The target is a transposase family protein from Cyanophyceae.

Target sequence: MMESHLTELLELPDVSVIGYSKIEDSICLHLELKNVGINCPHCQYYITEINQNRPVLIRDLSVFGKVVYLRVPRRQFYCSKCQHYSTERWEWIDWQRRHTQRYEENIFERIKGSSIEKVAIEEGLSFDETEGIFNHVSRRHLKKNWQPVSRISIDEIAMRKGHKSFKTVVSDLSGRKLIDVIDGHTHSYNR

Starting binder sequence: MKYSLEGMSGRYAYMLLVLYKQEMKEDGDYDLEELKELLKYAKSRGEKYDFTKIEEFIKEIEQ

Folding the sequences together gives this model.
């Protein structure tokens, strides 16, 4: 059983499962992308010329007690109209992450009910990798739900010792307007 | 190196090794230095995995 059933169970947009590998206690699903081209992010011209395809390995939610990875094509397109190269992005994997958004959300929720160390052991991740997931998801949630009333909670979550960049920005607010710290997207609010 | 090794788990590194070896065999497009660096990293993680087939593959290419 291959394409249609696994694709349906996966529930990711615009992909198909074209094969799989079982490697030790892990499964790797081999994906293809349904889109043939992209709109050039620079000039919006529709392009299909692929300069490179360098698949990436992305961790996803476990299935039947097995660790699941996705082998995802990552194509770099060439736009002949504006002569730029553009690497495609996906709505379900944040830029430069090695995990799906849903995997990272799951880890975040489990950490809240447990600990980074315990979840890291359960998932076969390093402590640093697991902490990195927690911090990444925390920043994404802050960008979506930033409010003056929530600032105290943000300070407690983001101001743990060892997370200096976020602490430095917040600690510089001395009776001034709060500046939204957003990774790639800016959301403004006033106090 | 095409992948950052920082924070990469031993399981992830082993998965990459197995899949990368298969891609190199199928496509004939090699970055042997990258494969050797990844192997060194994966072994340093103290993982229980058997690297013999990957080591044999590297020896075959170097000849």
């Amino acid at each position: 059983m291959m394409e249609s059933h696994l694709t349906e169970l996966l529930e990711l947009p615009d992909v198909s499962v074209i094969g799989y590998s079982k490697i030790e206690d892990s499964i790797c699903l081999h994906l293809e992308l349904k889109n043939v081209g992209i709109n050039c992010p620079h000039c919006q011209y529709y392009i299909t010329e692929i300069n490179q395809n360098r698949p990436v390995l992305i961790r996803d939610l476990s299935v039947f007690g097995k660790v699941v990875y996705l082998r995802v094509p990552r194509r770099q397109f060439y736009c002949s109209k504006c002569q730029h190269y553009s690497t495609e992005r996906w709505e379900w994997i944040d830029w430069q992450r090695r995990h799906t958004q849903r995997y990272e959300e799951n880890i975040f929720e489990r950490i809240k009910g447990s600990s980074i160390e315990k979840v890291a052991i359960e998932e076969g991740l390093s402590f640093d990798e697991t902490e990195g997931i927690f911090n990444h998801v925390s920043r994404r949630h802050l960008k979506k739900n930033w409010q003056p009333v929530s600032r105290i909670s943000i300070d407690e979550i983001a101001m743990r010792k060892g997370h200096k960049s976020f602490k430095t920005v917040v600690s510089d607010l001395s009776g001034r307007k709060l500046i939204d710290v957003i990774d790639g997207h800016t959301h403004s609010y006033n106090r | 190196m095409k992948y950052s090794l920082e924070g990469m788990s031993g399981r992830y590194a082993y998965m990459l090794l197995v899949l990368y070896k298969q891609e190199m065999k199928e496509d004939g497009d090699y970055d042997l230095e990258e494969l050797k660096e990844l192997l060194k990293y994966a072994k340093s993680r103290g993982e229980k995995y058997d690297f013999t087939k990957i080591e044999e593959f590297i020896k075959e290419i170097e000849q």

Every structure here, and every verdict on whether binding rises, falls or holds steady, is computed rather than measured.

Round 1 tries G7D, which makes for a binder predicted to be about as good as the starting design. The binder's Gly7 sits in a loop, just grazing target Arg98 and Glu129. Aspartate there adds a backbone hydrogen bond to Arg98, while binder Leu19 loses touch with target Ile23. The starting design remains the parent, the best design so far, on which the next round builds.

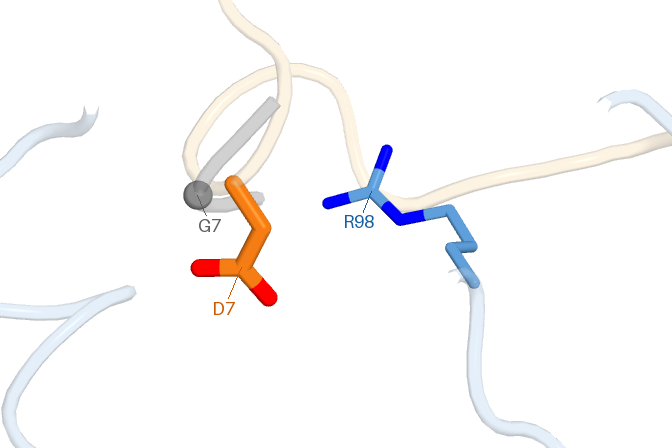
G7D beside target Arg98, with the old side chain in gray, the new one in orange and the target in blue. Here and below, any dashes link polar atoms that lie close in one sampled model; only those that persist from model to model count as bonds in the text.

Round 2 combines E6D, G7D and E23H, and the binder's modelled hold on the target is essentially unchanged. In the binder's first helix, position 23 trades a salt bridge with target Arg71 for packing against target Pro55. Binder positions 4 and 6 lose their backbone hydrogen bonds to target Arg98, and the new Asp7 lies near the like charge of target Asp128. These losses leave the even result unexplained, and the parent stays.

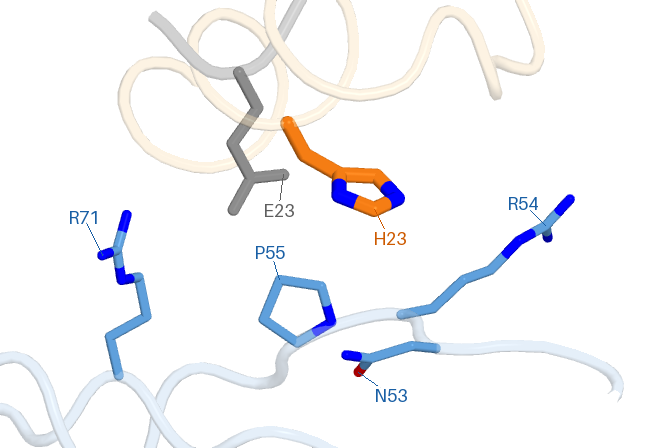
E23H with target Asn53, Arg54, Pro55 and Arg71.

With R11W and L16Q in round 3, predicted affinity declines from the parent's. Both sites are in the binder's first helix: Arg11 forms a salt bridge with target Asp25 and rests on target Val67 and Tyr69, while Leu16 meets target Leu57. The variant cannot be placed reliably on the target. Losing a charge pair or making a greasy contact polar could each be responsible, and neither substitution is kept.

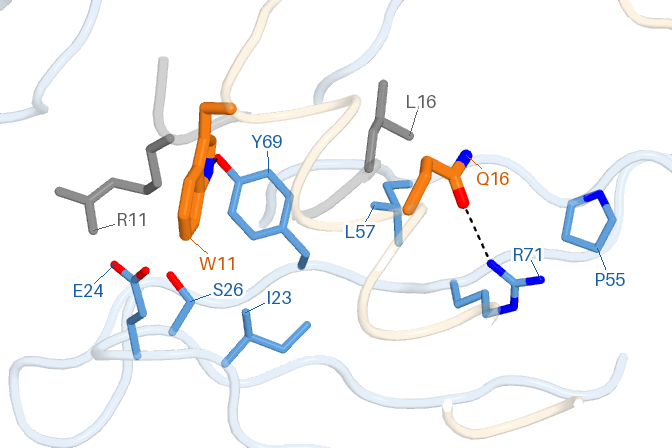
R11W and L16Q with target Ile23, Glu24, Ser26, Pro55, Leu57, Tyr69 and Arg71.

In round 4, R11K and L19H make for a worse predicted binder. Lysine keeps the charge of binder Arg11 but offers fewer hydrogen bonds, and histidine puts a polar ring where binder Leu19 nestles against target Ile23, Cys28 and Leu57. No trustworthy bound arrangement emerges, so the blame cannot be divided. Both are dropped.

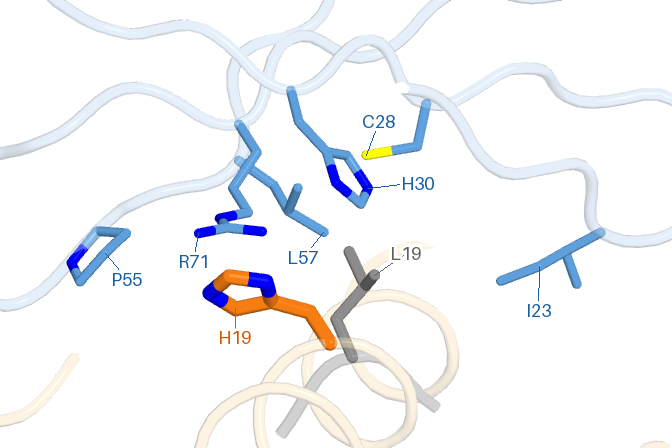
L19H among target Ile23, Cys28, His30, Pro55, Leu57 and Arg71.

In the Y12I variant of round 5, the computed hold on the target is weaker. Binder Tyr12, in the first helix, hydrogen bonds to the backbone of target Leu57 and lies against target Leu57, Tyr69 and Arg98. Isoleucine has neither a ring nor a polar group, which may be the trouble, though its contacts are too uncertain to read. The parent stands.

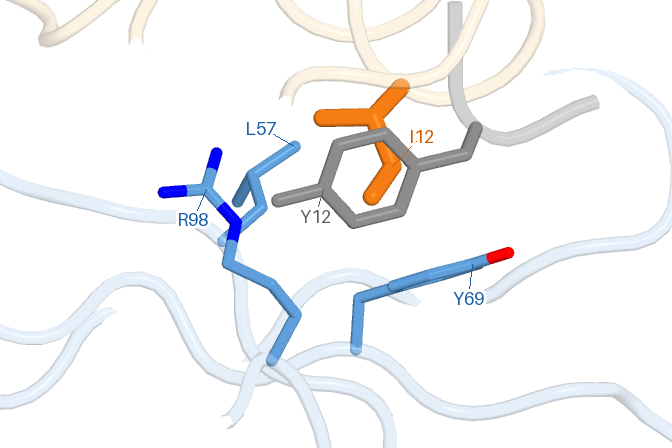
Y12I with target Leu57, Tyr69 and Arg98.

Round 6 tests Y12H, and predicted affinity improves on the parent's. Histidine preserves the tyrosine's packing and its bond to target Leu57, and position 12 gains a backbone hydrogen bond to target Tyr69. Next door, binder Arg11 picks up a hydrogen bond to target Ser26. The site seems to suit a ring that can hydrogen bond, and the smaller ring may let the helix settle better. This design becomes the parent.

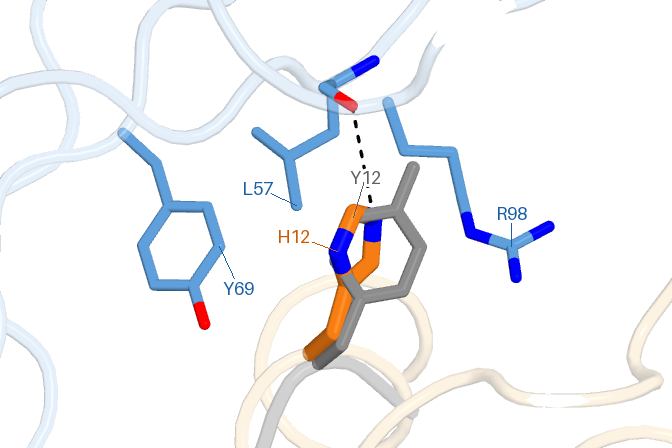
Y12H with target Leu57, Tyr69 and Arg98.

Round 7's M15Q makes for a binder expected to do worse against the target. Binder Met15, in the first helix, touches target Ile23, Ser26 and Tyr69. Glutamine still meets Ile23 and Tyr69 and even hydrogen bonds to the Ile23 backbone. Despite some new contacts elsewhere, binder Arg11 loses its bond to target Ser26 and binder Leu19 leaves target Ile23. An amide may be a poor match for this largely nonpolar patch, and it is set aside.

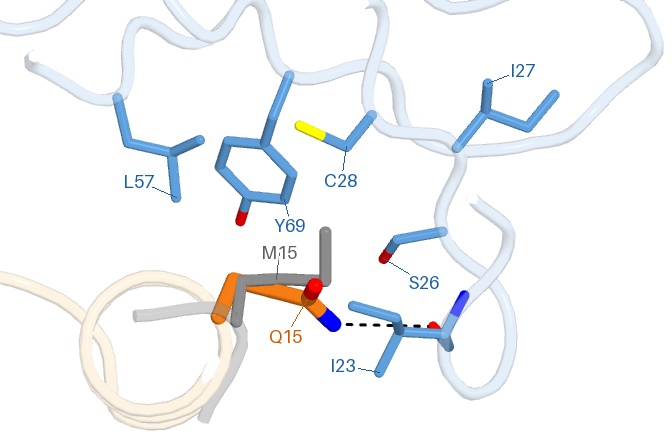
M15Q with target Ile23, Ser26, Ile27, Cys28, Leu57 and Tyr69.

With R11Y in round 8, the binder's predicted grip is far weaker. Binder Arg11 pairs with target Asp25, bonds to target Ser26 and lies across target Val67 and Tyr69. Tyrosine cannot supply the salt bridge, a plausible cause, although the variant yields no dependable complex to inspect. Arginine stays.

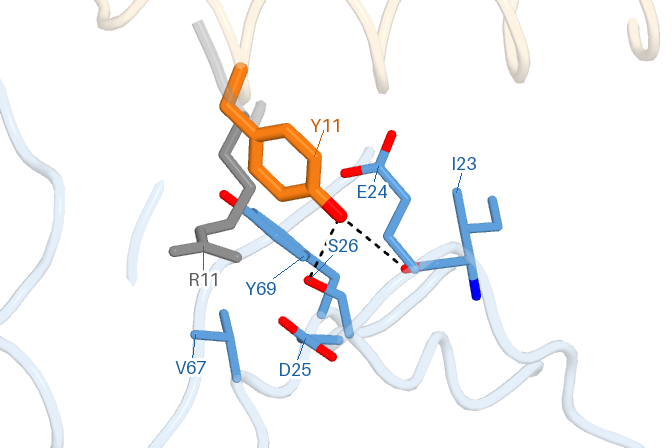
R11Y with target Ile23, Glu24, Asp25, Ser26, Val67 and Tyr69.

Round 9 brings K2R, M15A and L19M, and computed affinity rises above the parent's. In the binder's helix, Ala15 gives up target Ser26 but still touches Ile23 and Tyr69, while Met19 keeps target Leu57 and exchanges Ile23 and Cys28 for Arg71. In the binder's opening loop, Lys2 only brushes target Arg54, and Arg2 finds no lasting partner. Its neighbor Tyr3, however, gains packing on target Val56 and Arg98 and a hydrogen bond to the backbone of target Leu57.

A small side chain at 15 and a flexible one at 19 may seat the binder better, but no single substitution can claim the gain. All three carry forward.

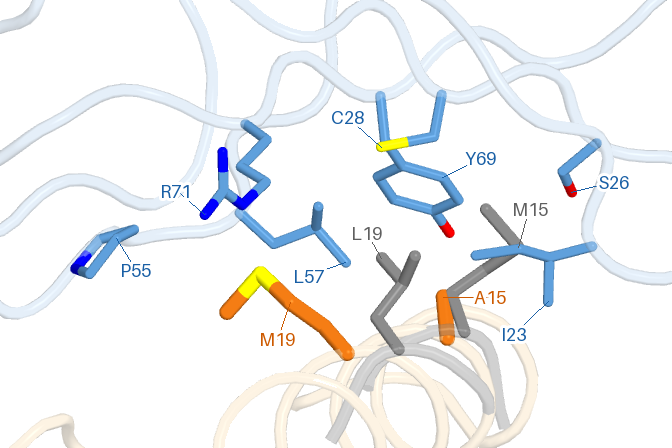
M15A and L19M with target Ile23, Ser26, Cys28, Pro55, Leu57, Tyr69 and Arg71.

Round 10 restores tyrosine with H12Y, making for a poorer binder in the prediction. Binder position 12 keeps its packing and its bond to target Leu57 but loses the backbone hydrogen bond to target Tyr69. A new bond from binder Arg2 to the backbone of target Arg54 apparently does not compensate. The result mirrors round 6, and histidine stays.

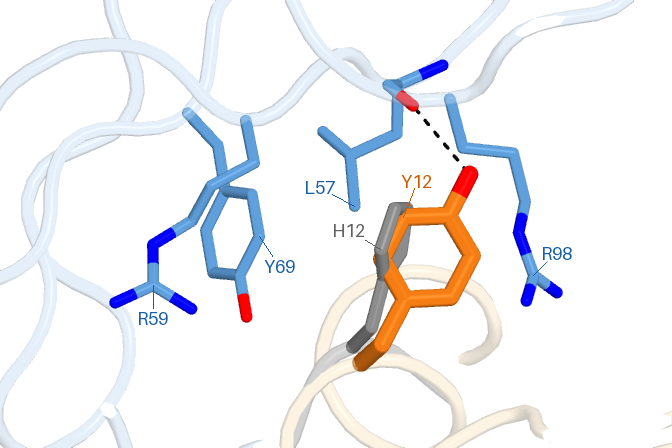
H12Y with target Leu57, Arg59, Tyr69 and Arg98.

In round 11's variant, with M8Y, H12Y and M19L, the modelled hold is far weaker. The parent's loop residue Met8 leans on target Arg98, its His12 bonds to target Leu57 and Tyr69, and its Met19 spans target Leu57 and Arg71. The variant has no convincing placement. H12Y already hurts alone and probably contributes, but the shares of the other two are unknown. None is kept.

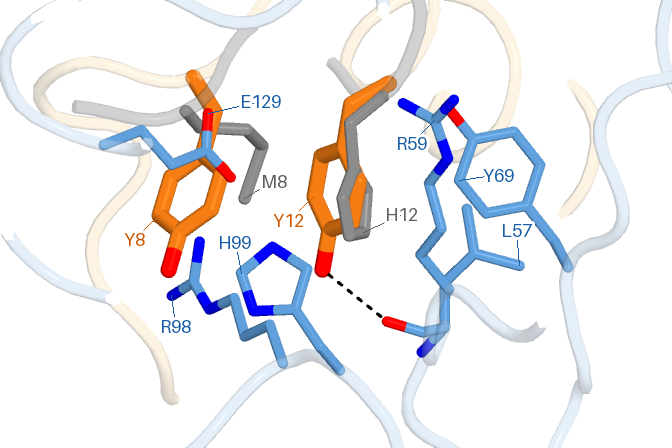
H12Y and M8Y with target Leu57, Arg59, Tyr69, Arg98, His99 and Glu129.

Round 12 takes E23H alone, and expected affinity improves over the parent's. Binder Glu23 packs against target Pro55 and Arg71 and forms a salt bridge with the latter. Histidine stays on Pro55 and hydrogen bonds to both Arg71 and the backbone of target Asn53. Meanwhile binder Glu26 takes over the salt bridge, binder Asp29 bonds to the Asn53 backbone, and binder Met19 reaches Pro55.

The histidine thus appears to add contacts without costing the interface its charge pair. It brought no net gain in round 2, but both the parent and the accompanying substitutions differed there. E23H joins the parent.

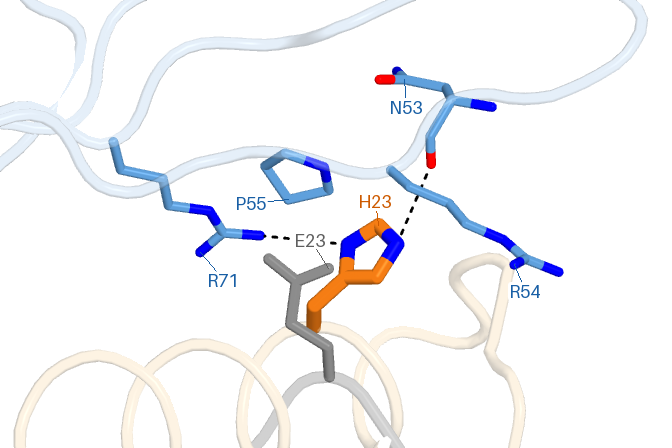
E23H beside target Asn53, Arg54, Pro55 and Arg71.

In round 13, D31E makes for a worse computed binder. The binder's loop residue Asp31 skims target Arg54, whereas the longer glutamate makes no stable contact. Nearby, binder Asp29 loses its bond to target Asn53 and gains a backbone bond to Arg54, while binder Tyr30 swaps its own backbone bond to Arg54 for packing. This reshuffle does not clearly explain the decline. Aspartate is retained.

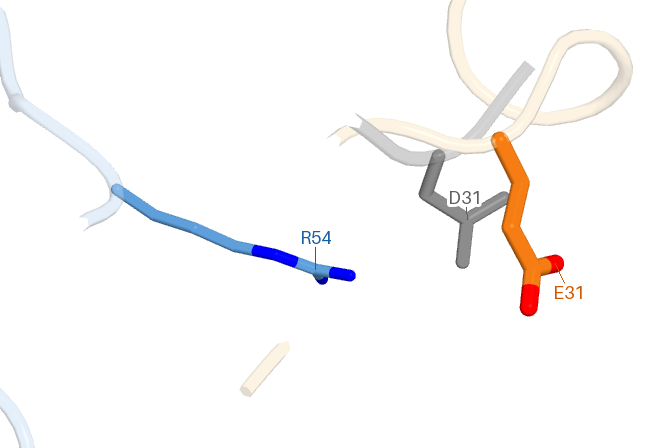
D31E near target Arg54.

In the S4N variant of round 14, the predicted hold is about the same. Binder position 4, in the opening loop, bonds to target Arg98 through its backbone with either residue, which may be why the swap matters little. Binder Tyr3 gains a bond to the backbone of target Pro55, and binder Tyr30 loses its bond to target Arg54. The parent keeps serine.

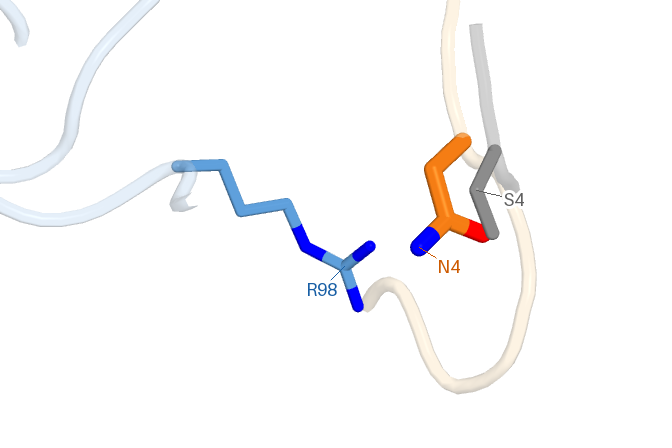
S4N near target Arg98.

Round 15 pairs G7D with Y20L, and modelled affinity moves above the parent's. Where glycine made only glancing contact, binder Asp7 packs against target Glu129, though close to the negative charge of target Asp128. In the binder's first helix, Tyr20 has no consistent partner and Leu20 only just reaches target Pro55. Binder Tyr30 gains packing on target Arg54, but both hydrogen bonds to target Asn53 disappear, as does the salt bridge from binder Glu26.

The contacts do not account for the improvement. G7D alone was neutral on an earlier parent and Y20L is untested alone, so credit stays with the pair, and both are adopted.

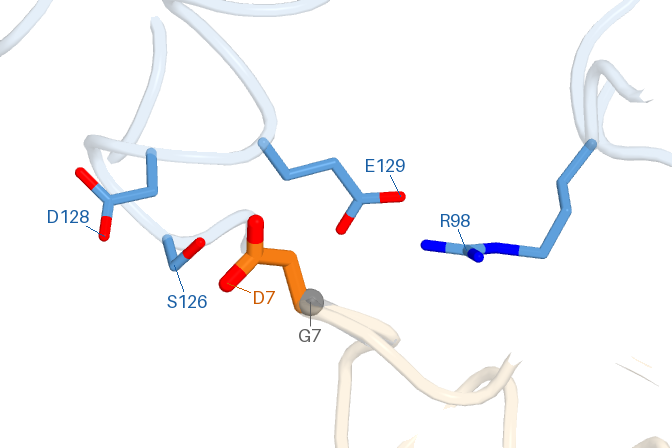
G7D with target Arg98, Ser126, Asp128 and Glu129.

Round 16's M8Y and L16M make for a binder predicted to be worse. Binder positions 8 and 16 still meet target Arg98 and Leu57, respectively. However, binder Tyr3 comes away from target Val56 and Arg98, and binder Glu6 loses its backbone bond to Arg98. A bulky ring at 8 might disturb the loop, although L16M could also be responsible. Both are discarded.

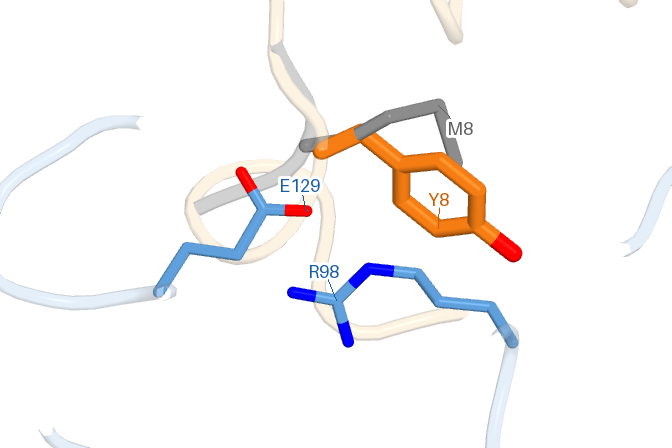
M8Y with target Arg98 and Glu129.

With E6D, Y14F and M24Q in round 17, the binder's expected hold is weaker. Its Asp6 keeps the backbone bond to target Arg98. In its first helix, Phe14 packs against target Ile23 and Glu24 as tyrosine did, and position 24 has no regular contact either way. Binder Glu26 regains its salt bridge, but binder Tyr3 and Tyr30 lose their packing on target Arg98 and Arg54, respectively. Those indirect losses may matter, though they cannot be traced to one substitution. The parent stands.

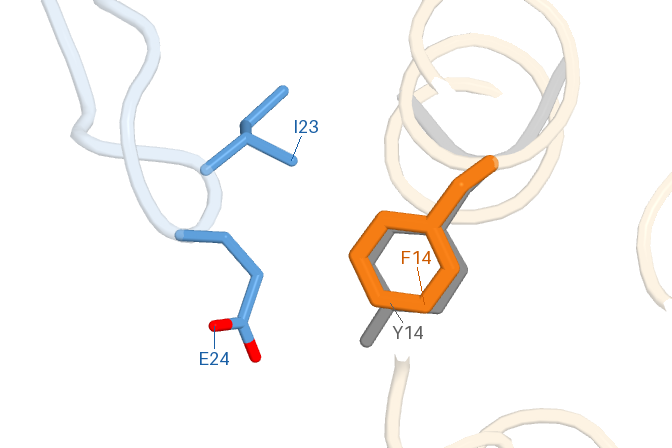
Y14F with target Ile23 and Glu24.

The best design overall is the one from round 15, carrying K2R, G7D, Y12H, M15A, L19M, Y20L and E23H. It is predicted to bind far better than the start, and its interface is modelled with confidence.

Final binder sequence: MRYSLEDMSGRHAYALLVMLKQHMKEDGDYDLEELKELLKYAKSRGEKYDFTKIEEFIKEIEQ

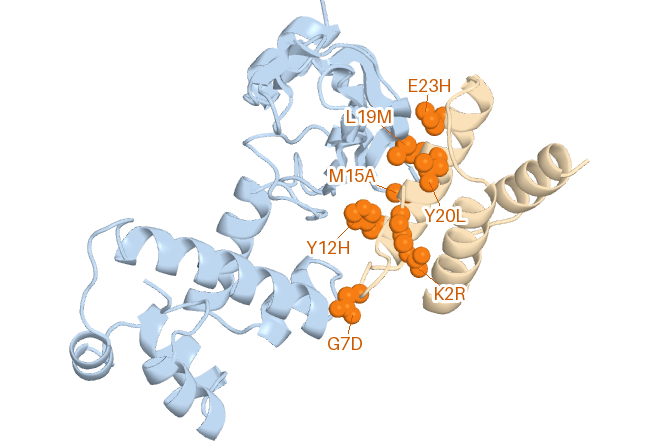
The whole final complex, with the target in pale blue, the binder in pale orange and side chains that differ from the start as orange spheres.

The predictions favor a binder that lays a helix across the target's strands at Ile23, Leu57 and Tyr69. Binder position 11 does best as arginine, reaching target Asp25 and Ser26. Binder position 12 prefers a compact ring that can hydrogen bond, with histidine ahead of tyrosine and tyrosine ahead of isoleucine. Another histidine, at binder position 23, suits target Pro55 and Arg71. Between them, the binder's Tyr14, Ala15, Leu16, Val18 and Met19 supply mostly nonpolar packing, though the alanine and methionine are supported only as part of a combination, as are its Asp7 and Leu20.

On either side, the favored design holds target arginines with its loops: binder Tyr3, Met8 and the backbone at positions 4 and 6 engage target Arg98, while binder Asp29 and Tyr30 meet target Arg54. The predictions argue against tyrosine at binder position 11, isoleucine at 12, glutamine at 15 and, less conclusively, tyrosine at 8. They also favor leaving the binder's Asp31 alone, since even a conservative change to glutamate there lowers predicted binding.